Substitutions in an antibody Fv modelled against OstA

The target is organic solvent tolerance protein OstA from Cyanobacteriota: MPYGRFRFFATALAISCSAVAVATPTFPQQMGAQQNGNGQALSVRSDIQEADSKTGIVTARGNVVIVYPARQMQATATQAQYFSRERRIVLTGNAYVLQNGNSLRAETITYLVDEGRFIAVPNDNQQVESIYYITDQ

The starting Fv is: VH: QITLKESGPTLVKPTQTLTLTCTFSGFSFDKDTVMLSWIRQPPGKALEWLASIWPGGNAFYNPSLKSRLTVTKDTSKNQVVLTMTNMDPVDTATYYCARVLFLHFDYWGQGTLVTVSS VL: DIQMTQSPSSLSTSVGDRVTITCRASQDINSRLAWYQQKPGKAPKLLIYDASKLQSGVASRFSGSGSGTDFTFTISSLQPEDVATYFCQQGLNMPWTFGQGTKLEIK

Modelled complex:
Amino acid sequence: MPYGRFRFFATALAISCSAVAVATPTFPQQMGAQQNGNGQALSVRSDIQEADSKTGIVTARGNVVIVYPARQMQATATQAQYFSRERRIVLTGNAYVLQNGNSLRAETITYLVDEGRFIAVPNDNQQVESIYYITDQ
Amino acid sequence: QITLKESGPTLVKPTQTLTLTCTFSGFSFDKDTVMLSWIRQPPGKALEWLASIWPGGNAFYNPSLKSRLTVTKDTSKNQVVLTMTNMDPVDTATYYCARVLFLHFDYWGQGTLVTVSS
Amino acid sequence: DIQMTQSPSSLSTSVGDRVTITCRASQDINSRLAWYQQKPGKAPKLLIYDASKLQSGVASRFSGSGSGTDFTFTISSLQPEDVATYFCQQGLNMPWTFGQGTKLEIK
């Protein structure tokens, strides 16, 4: 069941960076024949992290930062959820994604892991903002 | 234990190309969640981010300088190289190599002053 | 680009005094703000990340608070070795940008 890997850093303590004090082993997640198995894992830092084994949902809450070196991606949000069965990540709360210098900002951004595709969901009274830099012709 | 050190010429003439090398140690660039970056500081002025590079070799640049900048890496030597074309006296600054961890610069090199004058 | 504006631009105060420096972002950056100390002729040193989290090895007299657009950096009791320029940095949007700095001196 090695469909992907996640590293979770417990950052519930505000006093020190103890969430990074231990190099935790990469958690093998059940994502099938995911191409990401040979690269660096997706890393998540947040105030609180929880996993629900019954639903396969992993939730990160508060000051969420995601770093995914294999996709040259960084993301921030108030909350992130990984729906392991659907293989998608939902960023909620002033979500911002930076990938290869391009950016996408919305209240909610869904990342479809297998496709590498982002979907920005409309929110009240706001529009999705993105900035793409055109490089190399 | 983590160290970064900038090296390269300290004097460059206008129109010439600057090449700076950052040599780092004390962390793995292939397996950590970090990037390496170049930042400069003109004398008495604010810091300006120039470019960052992922462990995989993809780089991204400050849009105001993008046409003049190239960053590459040499993993076997623990080095990242900045190239900046068409130097001008206004580019006189201290150039820093720094490590990015989760959107902030947690370790910096000592910096190297580059003077551009005719 | 997100502009970072610091206040005051300089200040002079006494050892043991409480020091407060503010940083304002031109748009909401959540808590994606860092504070740095730069002593004359030296590289910047990270003090605070994520607006309020203390970097390992940094003295506990340094602290930060705020979210959104308004941020505060505090030295609870100024020490002689704290003579430096302090500046903020937003890490939300590219290009990543820095405040102009606050020069801190001791009388």

The site lies mostly on target strands, where the nonpolar V65 and V67 are accompanied by charged R45 and D47, polar Q74, and the bulky Y96 and L98. Binder residues carry H: or L: for the heavy or light chain, target residues have no prefix, and numbering is sequential along each chain. All structures and outcomes here are computed, and none has been tested by experiment.

Where does H:F60N stand against the starting design? It is predicted to be about level. In CDR-H2, the phenylalanine rests against G101, while asparagine only grazes N100 and G101. H:P55 gains contact with P69, and L:W96 with Q74. The ring seems dispensable, but the start remains the running best.

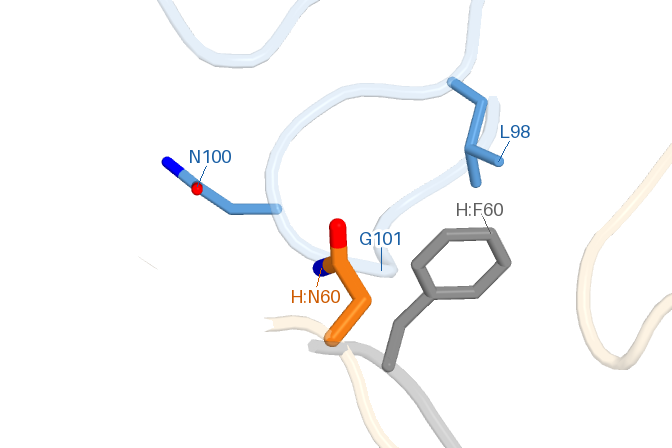
H:F60N is shown near target L98, N100 and G101, with the old side chain gray, the new one orange and target residues blue. These views use one predicted model apiece and draw its polar contacts as dashes; the discussion ignores those that don't recur across predictions.

Does L:L92I improve, impair or maintain binding? The prediction is an improvement. This CDR-L3 leucine leans on Y96, whereas isoleucine only brushes T76, N94 and Y96. L:N93 loses its hydrogen bond to Y96, but L:Q27 gains one to R105 and L:N30 settles against N94. The benefit may therefore come from how CDR-L1 sits. This variant becomes the running best.

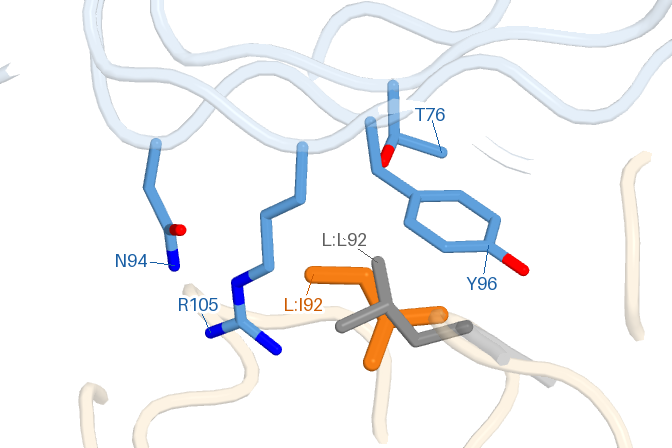
L:L92I is shown with target T76, N94, Y96 and R105.

Is L:S31R favourable or unfavourable? It is computed to be strongly unfavourable. The CDR-L1 serine hydrogen-bonds to N63, while arginine merely lies against it. The binder shifts, gaining a hydrogen bond from H:N58 to N100 but losing those from L:Q27 to R105 and L:N30 to N94. The long side chain probably displaces the loop, and serine stays.

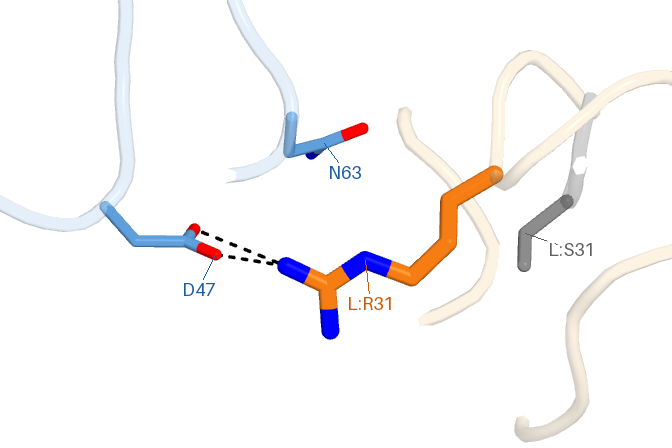
L:S31R is shown with target D47 and N63.

Where does H:F102R stand relative to the running best? It is predicted to fall far behind. The CDR-H3 phenylalanine covers S43, R45, V65 and V67, and with arginine the binder cannot be placed reliably. A positive charge plausibly suits neither the valines nor R45, so the ring is kept.

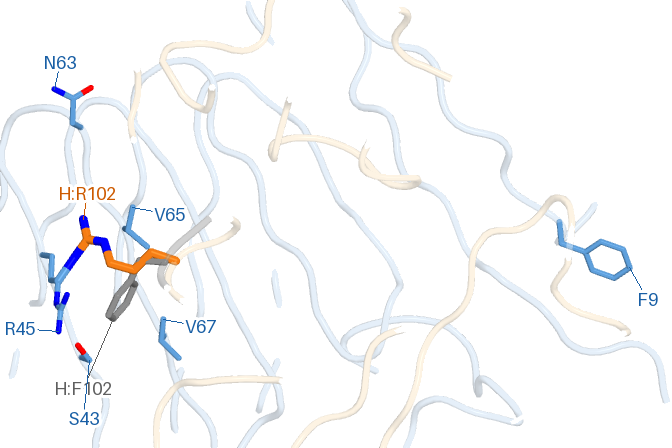
H:F102R is shown with target S43, R45, V65 and V67.

Does H:W54F help, harm or preserve binding? It is expected to harm it severely. The CDR-H2 tryptophan spans V67, P69, Q72 and M73, while the variant has no dependable binding geometry. A smaller aromatic ring may be unable to cover this patch. Tryptophan stays.

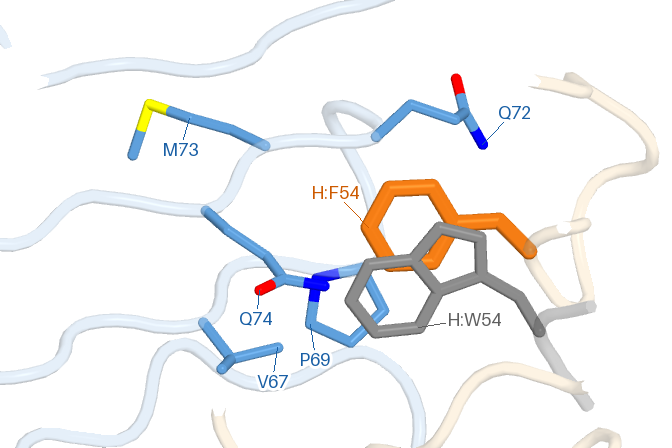
H:W54F is shown with target V67, P69, Q72, M73 and Q74.

Is H:T33I + L:R32T favourable for binding? The pair is modelled as very unfavourable and is dropped. H:T33 in CDR-H1 lightly touches S43 and V67. L:R32 in CDR-L1 hydrogen-bonds to the side chain and backbone of N63 and contacts V65 and T76. The variant's placement is uncertain, and this round cannot apportion the loss between the substitutions.

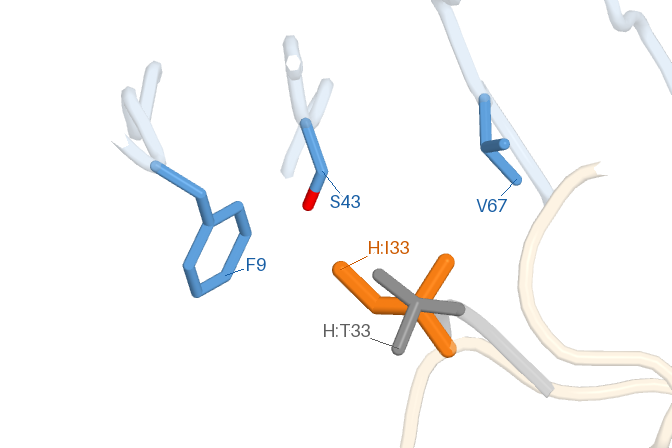
H:T33I is overlaid on the earlier design's pose, with target F9, S43 and V67.

How does L:D28S compare with the running best? It trails far behind in predicted binding and is set aside. This CDR-L1 aspartate hydrogen-bonds to N94 through its backbone, and the variant yields no trustworthy complex. Serine could make the same bond, so the contacts do not explain the loss.

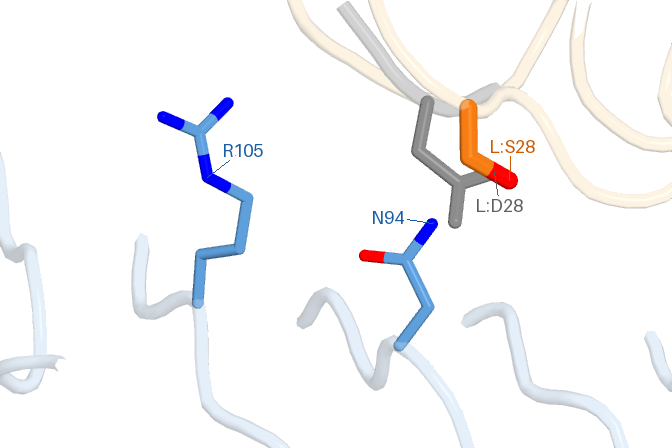
L:D28S is shown with target N94 and R105.

Does L:N30I + L:W96L strengthen, weaken or maintain binding? It is predicted to weaken it greatly. L:N30 in CDR-L1 hydrogen-bonds to N94, and L:W96 in CDR-L3 skims Q74. Isoleucine cannot supply that side-chain bond, and leucine removes bulk. With no reliable structure for the variant, either could be responsible, and neither is kept.

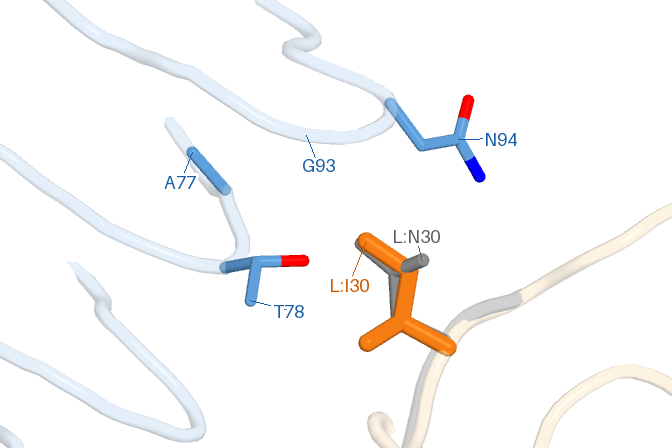
L:N30I is overlaid on the earlier design's pose, with target A77, T78, G93 and N94.

Is L:R32L favourable or unfavourable? It is computed to be highly unfavourable, leaving the binder's position unresolved. Leucine offers nonpolar surface for V65 and T76 but cannot reproduce arginine's hydrogen bonds to N63, which appear to matter in this pose. The running best is unchanged.

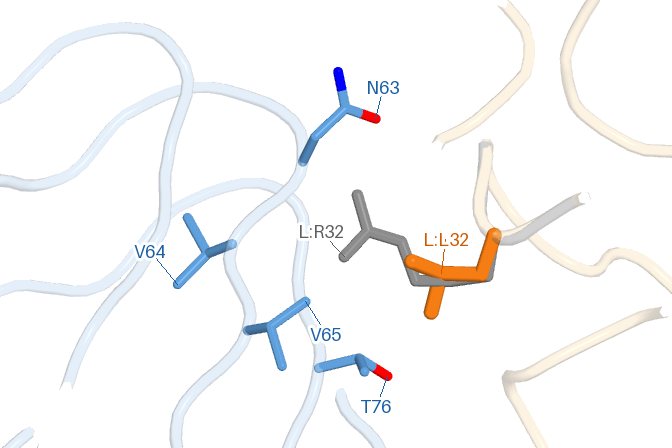
L:R32L is overlaid on the earlier design's pose, with target N63, V64, V65 and T76.

Where does L:R32Y stand? It too is predicted to lie far behind the running best, with no convincing docking, and is discarded. Tyrosine can hydrogen-bond, but its rigid ring probably cannot meet N63 as the flexible arginine does.

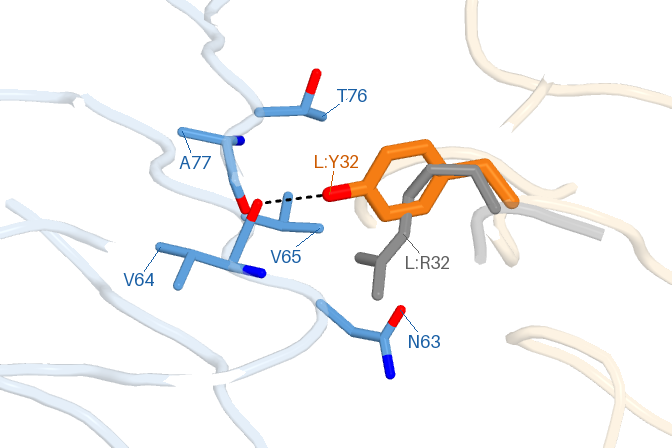
L:R32Y is shown with target N63, V64, V65, T76 and A77.

Does H:H104E improve, impair or maintain binding? It is expected to improve it. The CDR-H3 histidine hardly reaches R45, whereas glutamate forms a salt bridge with it, the likely source of the gain. The binder shifts: H:T33 hydrogen-bonds to S43, H:F102 reaches V44, L:D50 meets N63, and L:R32 leaves V65. The substitution joins L:L92I in the running best.

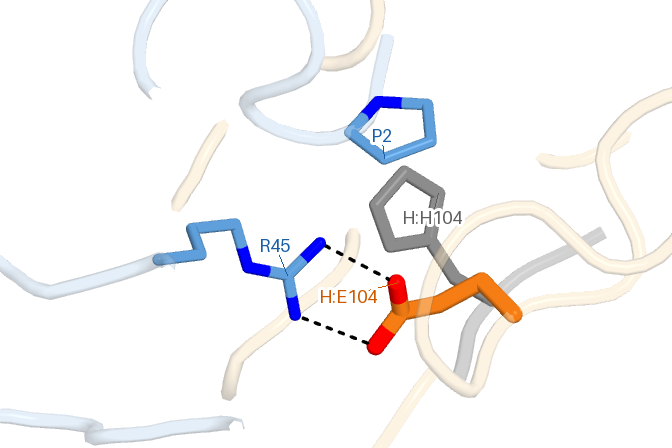
H:H104E is shown with target P2 and R45.

Is H:F60N + L:R32T favourable or unfavourable? The pair is predicted to be favourable, and both are carried forward. Going into this round, L:R32 no longer bonds to N63 and sits near the like-charged R45. Threonine keeps the T76 contact without that charge. H:F60 rests on L98, while its replacement only grazes N100 and G101.

The binder moves again. L:D28 gains hydrogen bonds to N94 and, through its backbone, R105, and the L:G91 backbone bonds to Q74. L:D50 leaves N63, and L:W96 leaves Q74 and L98. Relief of repulsion is a plausible explanation, though neither substitution is isolated in this background. L:R32T earlier belonged to a losing pair, so its partner or the surrounding pose appears to matter.

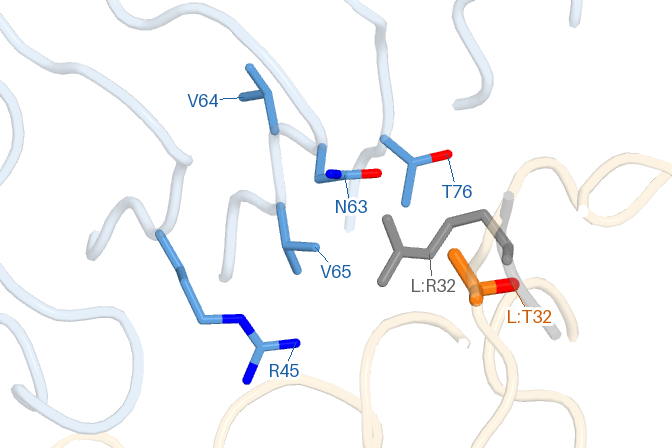
L:R32T is shown with target R45, N63, V64, V65 and T76.

How does H:F102D compare with the running best? It is modelled far behind and is not kept. Phenylalanine now covers S43, V44, R45, V65 and V67, while aspartate gives no credible bound arrangement despite the nearby R45. Both charges fare badly here, suggesting that the position needs broad nonpolar surface.

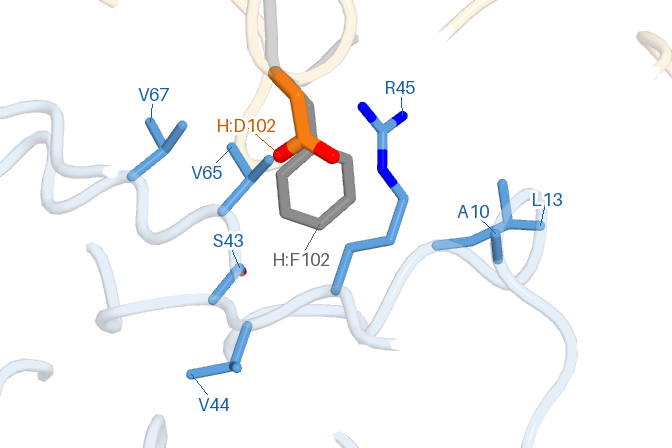
H:F102D is overlaid on the earlier design's pose, with target S43, V44, R45, V65 and V67.

Does H:T33V help, harm or preserve binding? It is predicted to harm it. Threonine hydrogen-bonds to S43 and lies against S43, V67 and P69. The similarly shaped valine contacts A41, S43 and P69 but lacks the hydroxyl, so the missing bond is the probable cost. Threonine stays.

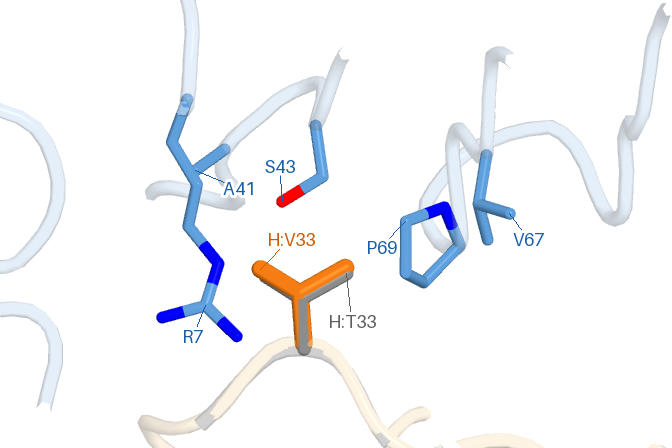
H:T33V is shown with the old binder overlaid on the new pose, near target A41, S43, V67 and P69.

Is H:D32A + H:P55N favourable for binding? It is computed to be unfavourable and is dropped. In CDR-H1, aspartate just reaches Q40, and alanine makes no lasting contact. In CDR-H2, proline fits against Q40 and P69, while asparagine only brushes G39 and P69. The binder also shifts. Lost proline packing may explain the decline, but the two effects are not separated.

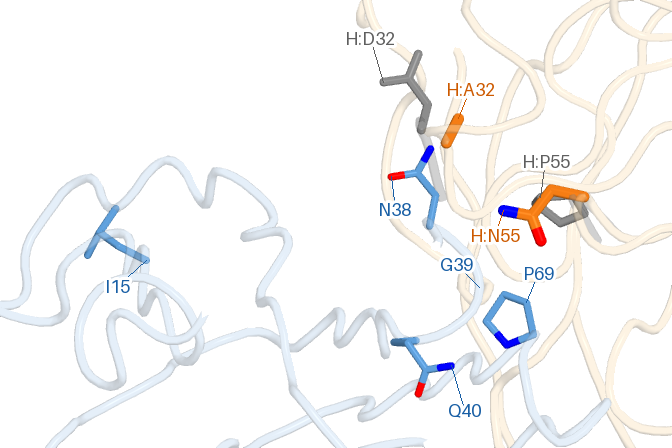
H:D32A + H:P55N is shown with target N38, G39, Q40 and P69.

The best design overall carries H:F60N + H:H104E + L:R32T + L:L92I. Its predicted binding is far better than the start's, and its interface is modelled with confidence. Its sequence is: VH: QITLKESGPTLVKPTQTLTLTCTFSGFSFDKDTVMLSWIRQPPGKALEWLASIWPGGNANYNPSLKSRLTVTKDTSKNQVVLTMTNMDPVDTATYYCARVLFLEFDYWGQGTLVTVSS VL: DIQMTQSPSSLSTSVGDRVTITCRASQDINSTLAWYQQKPGKAPKLLIYDASKLQSGVASRFSGSGSGTDFTFTISSLQPEDVATYFCQQGINMPWTFGQGTKLEIK

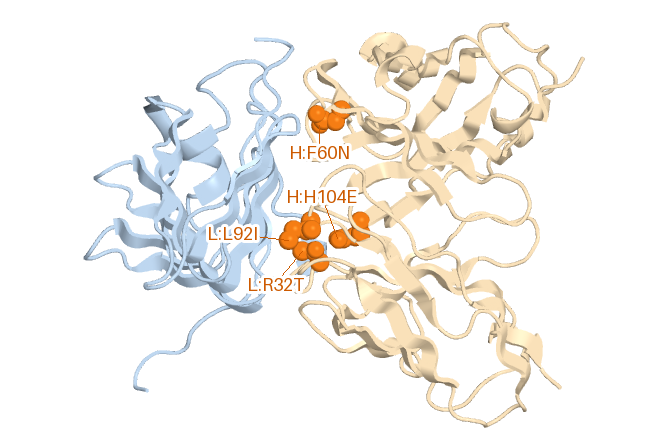
The whole final complex shows the target in pale blue, the binder in pale orange, and side chains that differ from the start as orange spheres.

Against this target, the predictions favour a nonpolar centre: phenylalanine at H:102 over V65 and V67, tryptophan at H:54 over V67 and P69, and supporting contacts from H:P55 and H:L103. L:I92 and L:M94 extend the packing to Y96 and L98. Around this they favour complementary charges, with H:E104 and L:D50 facing R45 and L:K53 facing D47. Compact polar side chains supply hydrogen bonds, from H:T33 to S43, L:D28 and L:N30 to N94, and L:N93 to Y96.

The predictions disfavour charge at H:102, a smaller ring at H:54, loss of the H:33 hydroxyl, arginine at L:31 and serine at L:28. The choice at L:32 appears to depend on the pose. Arginine outperforms leucine and tyrosine while it bonds to N63, but once it sits near R45, the favoured design carries a small, neutral threonine.